The target was Tubulin-specific chaperone A from Agaricomycetes.

Target sequence: MSDVASLRKQLKIKTGSAKRLYKEHRLYQKEAEDLKRKLDQHIADNAEEWDIKNTRRMLEESGKMITDSATRLGAVVQEIRDLVVAAEQNPELAEDEELMKARETLEEVSV

Starting nanobody, numbered sequentially along the chain: EVQLLESGGGEVQPGGSLRLSCAASGFTFSLATMSWYRQAPGKQREWVSIIDYDGNTHYAESVKGRFTISRDNAKNTLYLQMSSLRAEDTAVYYCARLLAGPEDDPSESDALYWGQGTLVTVKP

The two are predicted to dock like this:
């Protein structure tokens, strides 16, 4: 029974983390696209060198965030897969809401 | 590159109030998860509060009800309003930028960038 409660709690926590990481990953991808358009526009407009350099630096930072969020998401997804395998071996969790949410999250964030 | 600059620290009497600020540059502040940490002399750095890009906030138990984290995206500034200050709140306070994931109680390894800190001293 304590193993069931522990598995359910971990499934809930890790599923939430994966959803937040996935959402932020997508937001940084969109930010990078917008910054690239802004950078190209600055160059086309002969904007001040500082504005071009600043926009390029922000684009580079967004790229780092895309990479970092993907790496962390991959780690959390693996933790969720392991928890799902453990939970599926327990009949008391067969129709558990957190187990079903974890499975749905794995399908949603699959890359 | 990324810069976080804290200000607003100082000396205050027990029960007093201070407002800390953290000016951010070098990234899109409105998308960032931001946090405050603190470190008392000779102690480990500990998490204080977190605010995500949607404005959801969480606090360490030791500061709930006394501290309020907020952000002003138009000014690229993070704030910590501290009230009902106690001697135990004496510490260097650090602004940090995090990658989201943990909802509360993030570890130091979740922090990607740190400010230099601002000292808060609560006089006995």
């Amino acid at each position: 029974m304590s193993d069931v409660a522990s598995l359910r709690k971990q499934l809930k926590i890790k599923t939430g983390s994966a959803k937040r990481l996935y959402k932020e990953h997508r937001l940084y991808q969109k930010e990078a696209e917008d910054l690239k358009r802004k950078l190209d526009q600055h160059i086309a407009d002969n904007a001040e060198e500082w504005d071009i350099k600043n926009t390029r630096r922000m684009l580079e930072e967004s790229g780092k965030m895309i990479t970092d969020s993907a790496t962390r998401l991959g780690a959390v997804v693996q933790e969720i897969r392991d928890l799902v395998v453990a939970a599926e071996q327990n009949p008391e969790l067969a129709e558990d809401e957190e187990l079903m949410k974890a499975r749905e999250t794995l399908e949603e964030v699959s890359v | 590159e990324v810069q976080l600059l804290e200000s607003g620290g100082g000396e205050v009497q027990p029960g007093g109030s201070l407002r800390l600020s953290c000016a951010a540059s070098g990234f899109t502040f409105s998308l960032a998860t931001m946090s405050w940490y603190r470190q008392a002399p000779g102690k480990q750095r500990e998490w204080v509060s977190i605010i995500d890009y949607d404005g959801n906030t969480h606090y360490a138990e030791s500061v709930k009800g006394r501290f309020t984290i907020s952000r002003d995206n138009a000014k690229n500034t993070l704030y910590l309003q501290m009230s009902s200050l106690r001697a135990e709140d004496t510490a260097v306070y650090y602004c940090a930028r995090l990658l989201a994931g943990p909802e509360d109680d993030p570890s130091e390894s979740d922090a990607l960038y740190w400010g230099q800190g601002t000292l808060v001293t609560v006089k006995p």

All structures and effects on binding described here were computed, and none was tested by experiment.

The first candidate put aspartate in place of Asn56, a residue in the binder's CDR2 loop with no consistent target contact. It ranked far lower than the starting design, which remained the reference, the best design so far. The complex could no longer be modeled with confidence. Extra negative charge near the binder's Asp52 and Asp54 may have unsettled the loop, but the contacts offered no explanation.

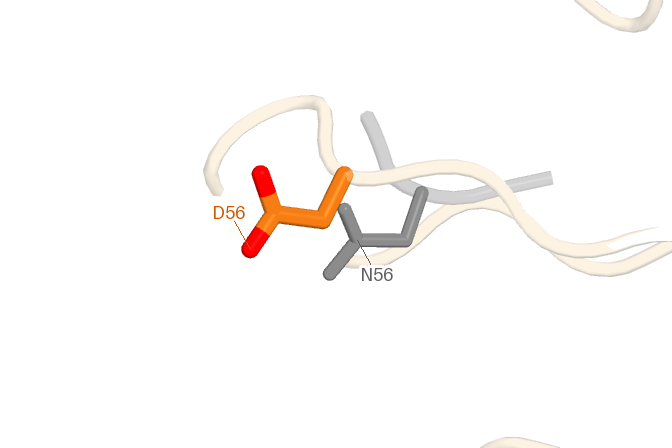
Aspartate in place of binder Asn56, with the old side chain gray and the new one orange; target residues, blue in close-ups, are too distant to appear here. The close-ups each come from a single predicted structure, whose polar contacts are dashed; the text goes by what most predictions agree on, which may be fewer bonds.

Next came tryptophan in place of Ala32 in CDR1 and aspartate in place of Leu99 in CDR3. The alanine had grazed the target's Tyr28, while the leucine rested against its Met65, Asp68, Ser69 and Arg72. Predicted affinity decreased sharply, and both replacements were dropped. No reliable binding arrangement emerged. Tryptophan may have been too bulky, or aspartate may have been repelled by the target's Asp68.

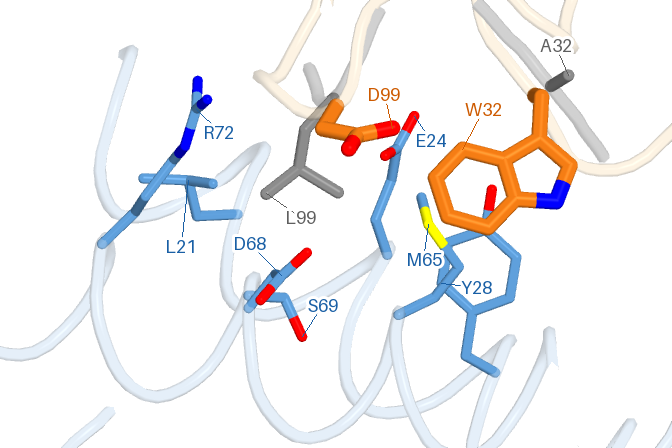
Binder Trp32 and Asp99 laid onto the earlier pose, near target Tyr28, Met65, Asp68 and Arg72.

Another candidate had histidine in place of that same Leu99, along with alanine in place of Pro102, which lightly touched the target's Ser17 and Arg20. It scored far above the starting design and became the reference. His99 lay against the target's Arg72 and hydrogen-bonded to it, although binder Asp110 lost its salt bridge to that arginine. Ala102 only brushed target Arg20. A compact ring that can accept a hydrogen bond plausibly suited this polar patch, but removing a rigid proline may also have helped.

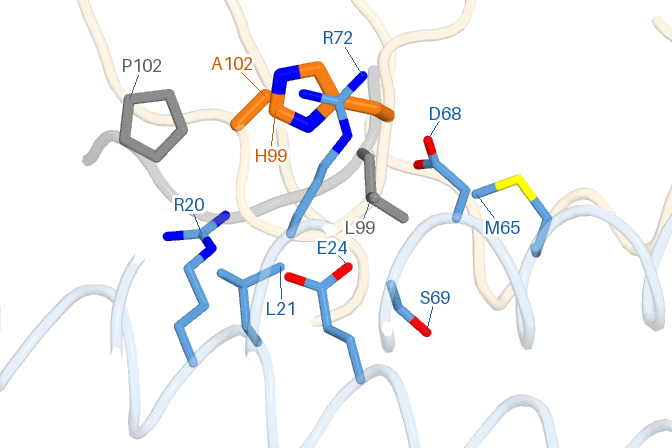
Histidine and alanine in place of binder Leu99 and Pro102, with target Arg20, Met65, Asp68 and Arg72.

Tryptophan in place of Thr33 was then paired with valine in place of Glu103. Both old residues made only glancing target contacts, the threonine with Arg20 and Glu24 and the glutamate with Ser17. Predicted affinity was essentially unchanged, so the reference stayed. Trp33 settled against the target's Arg20, and Val103 reached its Ile13. The added packing may have been offset by losses elsewhere, including the salt bridge from binder Asp52 to target Arg20.

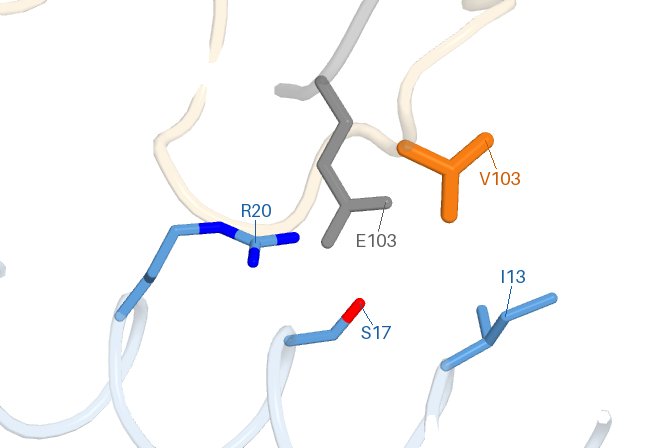
Valine in place of binder Glu103, with target Ile13, Ser17 and Arg20.

The next replacements were tyrosine in place of Gly101, whose backbone hydrogen-bonded to target Glu24, and valine in place of Leu112, which lay against target Met65. Together they were expected to reduce affinity greatly, and neither was kept. Tyr101 leaned on the target's Arg20, but Val112 made no lasting contact, and binder Leu31 lost its hold on target Leu27 and Tyr28. Valine was probably too short to reach the methionine, while tyrosine may have distorted a turn suited to glycine.

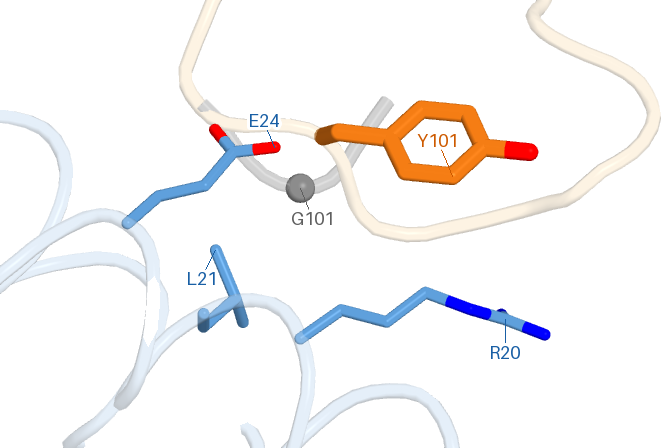
Tyrosine in place of binder Gly101, with target Arg20, Leu21 and Glu24.

Glycine in place of His99 came with methionine in place of Glu103. The histidine had packed and hydrogen-bonded at target Arg72, whereas the glutamate just reached target Ser17. This candidate ranked lower than the reference and was set aside. Met103 lay along the target's Arg20, but Gly99 scarcely met its Asp68 and Arg72. Losing the histidine ring likely cost more than any benefit from methionine.

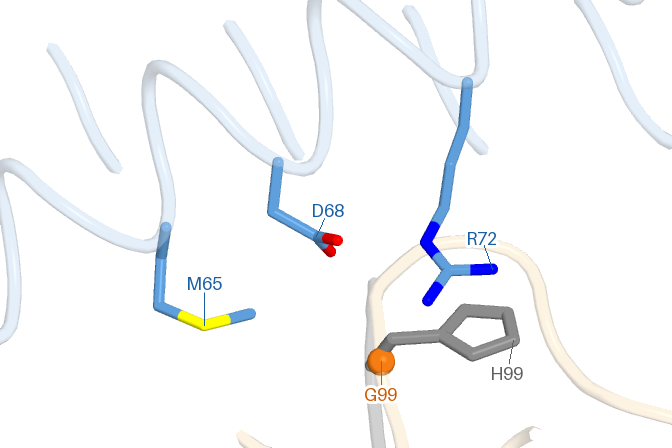
Glycine in place of binder His99, with target Met65, Asp68 and Arg72.

A single replacement followed: arginine in place of Tyr113, a CDR3 residue that sat against the target's Glu61 and hydrogen-bonded to it. Predicted affinity increased, making this the new reference. Arg113 itself hardly touched that glutamate, while binder Ala100 gained backbone hydrogen bonds to target Arg20 and Glu24. Those bonds had also appeared in the Trp33 and Val103 candidate without a net gain, so the contacts did not clearly explain the result. Longer-range attraction between the new arginine and target Glu61 was one possibility.

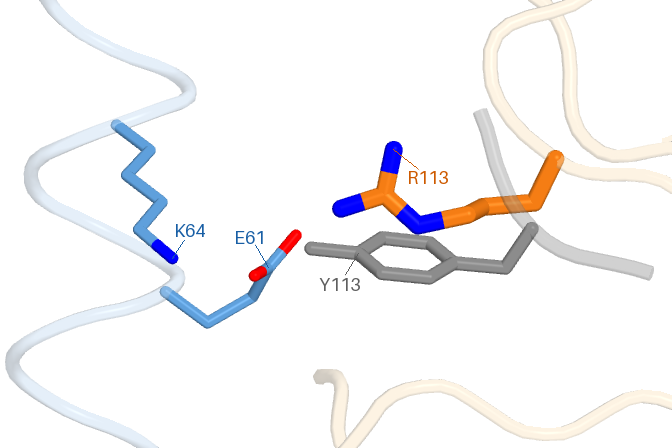
Arginine in place of binder Tyr113, with target Glu61 and Lys64.

Glutamate was then tried in place of both His99 and Gly101. In the reference, the histidine rested on target Arg72, and the glycine backbone hydrogen-bonded to target Ser17 and Arg20. The candidate scored far below the reference and was discarded. Its placement on the target was uncertain. Although nearby arginines might seem to invite acidic partners, the target's Glu24 and Asp68 bordered the same site and may have repelled them.

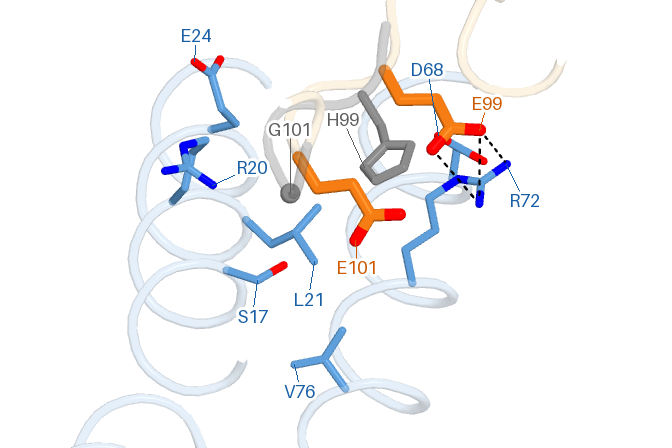
Glutamates in place of binder His99 and Gly101, with target Ser17, Arg20, Glu24, Asp68 and Arg72.

Starting from those same contacts, another candidate put tyrosine in place of His99 and arginine in place of Gly101. A large decrease in predicted affinity left the reference standing. The binder shifted, with Tyr99 covering the target's Met65, Asp68 and Arg72 and Arg101 only skimming its Arg20. That target arginine lost its bonds to binder Ala100 and Glu103. The bigger side chains may have pushed the loop out of position.

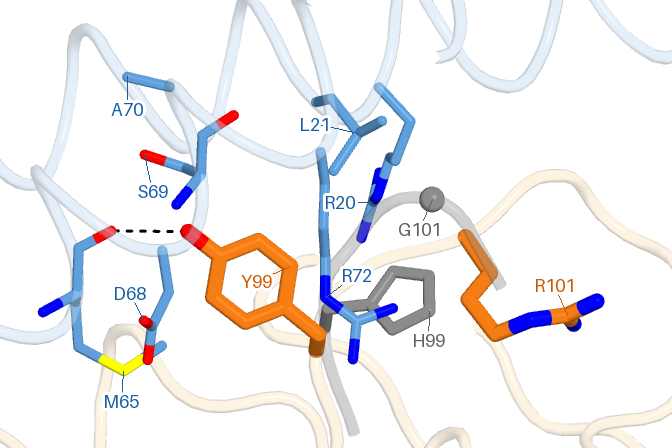
Tyrosine and arginine in place of binder His99 and Gly101, with target Arg20, Met65, Asp68 and Arg72.

Serine in place of Ala100 was combined with tyrosine in place of Gly101. The alanine had nestled against target Arg20 and Glu24, bonding to both through its backbone, beside the glycine's bonds to target Ser17 and Arg20. The pair ranked much lower and was not retained. Ser100 still touched target Glu24, but its backbone now bonded to target Asp68, and Tyr101 made only faint contacts. Binder Glu103 again lost its salt bridge to target Arg20, suggesting that the loop had rearranged.

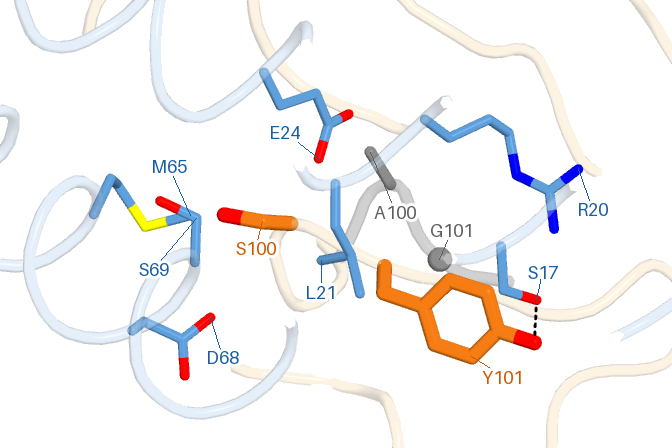
Serine and tyrosine in place of binder Ala100 and Gly101, with target Ser17, Arg20, Glu24 and Asp68.

In CDR1, tyrosine went in place of Leu31, which lay across the target's Leu27, Tyr28 and Glu31. This candidate scored about level with the reference and was not adopted. Tyr31 covered the same residues, while binder Thr28 and Tyr53 lost packing against target Glu31 and Leu27, respectively. The patch apparently had room for an aromatic ring but offered no net reward for it.

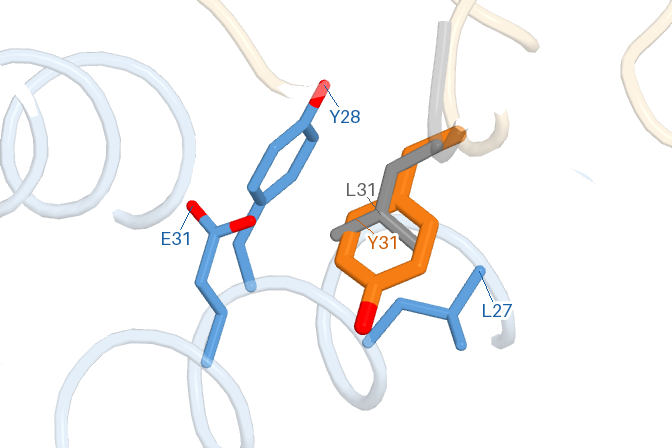
Tyrosine in place of binder Leu31, with target Leu27, Tyr28 and Glu31.

Valine in place of that same Leu31 came next, together with arginine in place of His99, the neighbor of target Arg72. Predicted affinity decreased steeply, and the reference held. Val31 kept contact with the target's Leu27 and Tyr28, adding a backbone hydrogen bond to the latter, but no longer packed against its Glu31. Arg99 brought a positive charge close to target Arg72. Repulsion was a likely cause, though the shorter valine could have contributed.

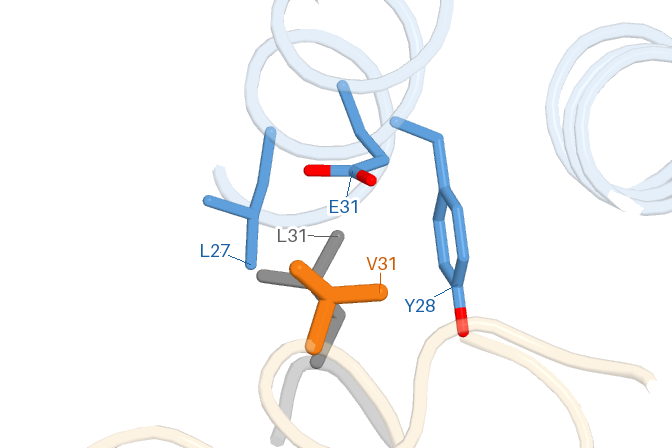
Valine in place of binder Leu31, with target Leu27, Tyr28 and Glu31.

Another pairing put serine in place of Ala32 and methionine in place of Glu103. The alanine brushed target Tyr28, and the glutamate by now lay against target Arg20 in a salt bridge. These replacements were expected to enhance affinity, and both entered the reference. Ser32 touched the tyrosine just as lightly. Met103 kept the packing against target Arg20, which regained its salt bridge with binder Asp52. Methionine may have covered the arginine's hydrocarbon stem while freeing its charged tip for that aspartate, but its effect could not be separated from the serine's.

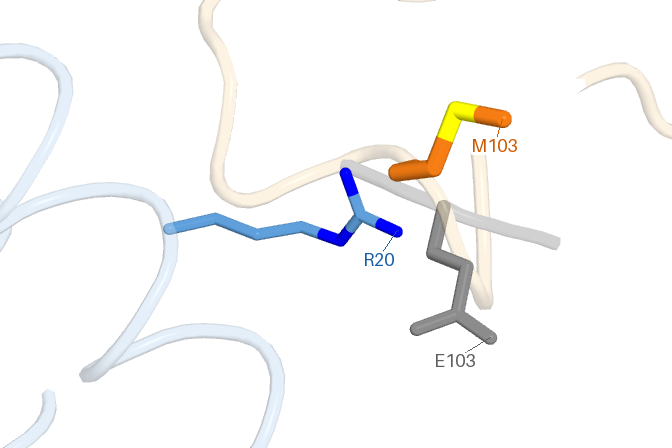
Methionine in place of binder Glu103, with target Arg20.

Lysine in place of Arg97 was tested alongside leucine in place of Gly101. The arginine had hydrogen-bonded to the target's Tyr28, formed a salt bridge with its Glu61 and rested on its Met65; the glycine backbone bonded to target Ser17. The candidate ranked far lower and went no further. Lys97 preserved only the salt bridge, and Leu101 traded the backbone bond for contact with target Leu21. Lysine probably lacked arginine's reach and broad bonding surface, although losing glycine alone might have explained the drop.

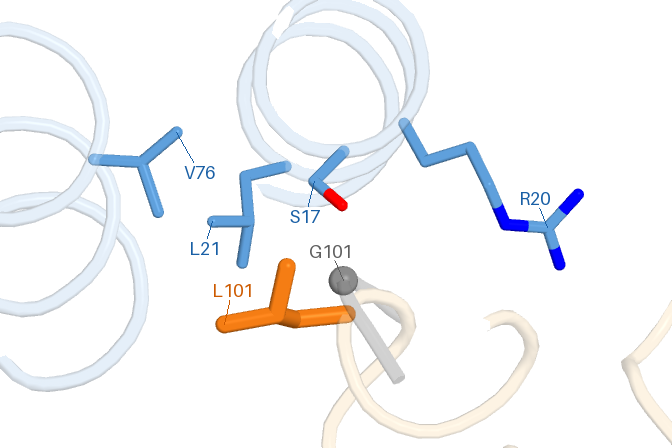
Leucine in place of binder Gly101, with target Ser17, Arg20, Leu21 and Val76.

Arginine in place of Ala100 was tried on its own. The alanine sat against target Arg20 and Glu24, with a backbone hydrogen bond to the glutamate. The result scored far below the reference, so alanine stayed. Arg100 maintained those contacts and added a backbone bond to target Arg20, but its charge came close to target Lys23, and binder Asp52 lost its salt bridge. Crowding and repulsion likely outweighed the extra hydrogen bonding.

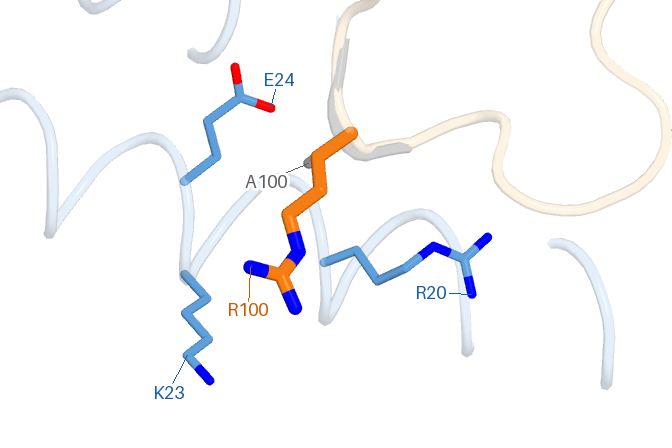
Arginine in place of binder Ala100, with target Arg20, Lys23 and Glu24.

Phenylalanine in place of Ala100 was joined by asparagine in place of Ala111. The former alanine was still tucked against target Arg20 and Glu24, while the latter had no regular target partner. Predicted affinity decreased greatly, and neither replacement was carried forward. The modeling gave no dependable pose from which to read contacts. The ring may have been too large for the site, though an effect of asparagine on the loop remained possible.

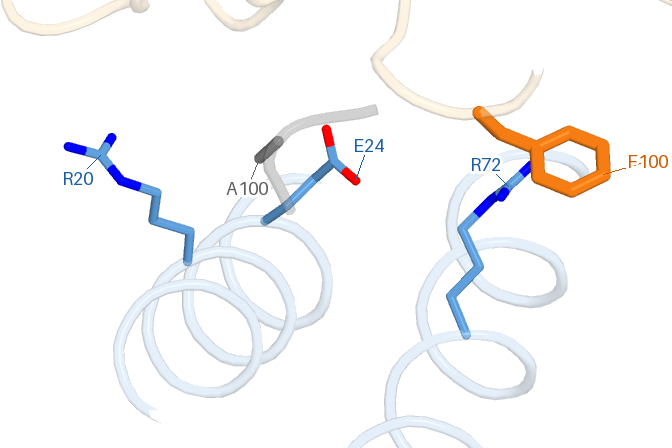
Phenylalanine in place of binder Ala100, laid onto the earlier pose with target Arg20, Glu24 and Arg72.

The best design overall carried Ser32, His99, Ala102, Met103 and Arg113. It ranked far higher than the start and had a confidently predicted interface on the target's helices.

Final sequence: EVQLLESGGGEVQPGGSLRLSCAASGFTFSLSTMSWYRQAPGKQREWVSIIDYDGNTHYAESVKGRFTISRDNAKNTLYLQMSSLRAEDTAVYYCARLHAGAMDDPSESDALRWGQGTLVTVKP

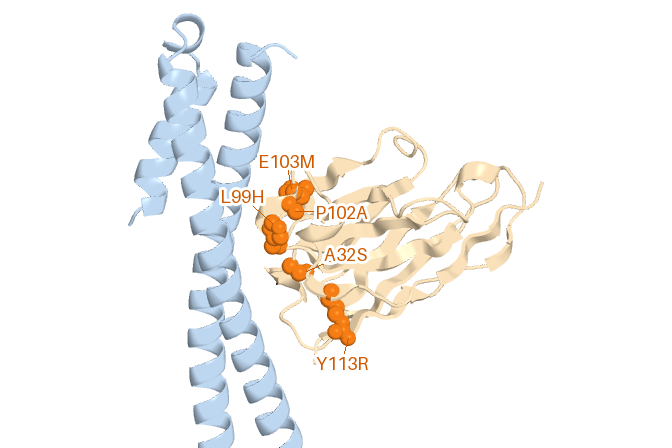
The whole final complex, with the target pale blue, the binder pale orange and side chains that differ from the start as orange spheres.

For this target, the predictions favored a CDR3 that fitted closely among mixed charges. That meant arginine at binder position 97 to engage target Tyr28, Glu61 and Met65, histidine at 99 against target Arg72, and leucine at 112 on target Met65. Small residues were preferred within the loop, where Ala100 and Gly101 offered backbone hydrogen bonds to target Glu24 and Ser17. Methionine at 103, lying on target Arg20, was favored together with serine at 32. Arginine at 113 was the only predicted gain traced to a single replacement.

Around that core, binder Val2 and Phe27 met target Glu61, and binder Thr28 hydrogen-bonded to target Glu31. Either leucine or tyrosine at binder position 31 covered the target's Leu27 and Tyr28. In CDR2, Tyr53 added packing, while Asp52 and Asp54 paired with target Arg20 and Lys23.

The predictions argued against aspartate at binder position 56, charged residues at 99, bulk at 100 and every side chain tried at 101, although the evidence at 99 and 101 came entirely from paired replacements. Overall, they favored preserving the loop's close fit and respecting nearby charges over adding larger side chains to reach more of the target.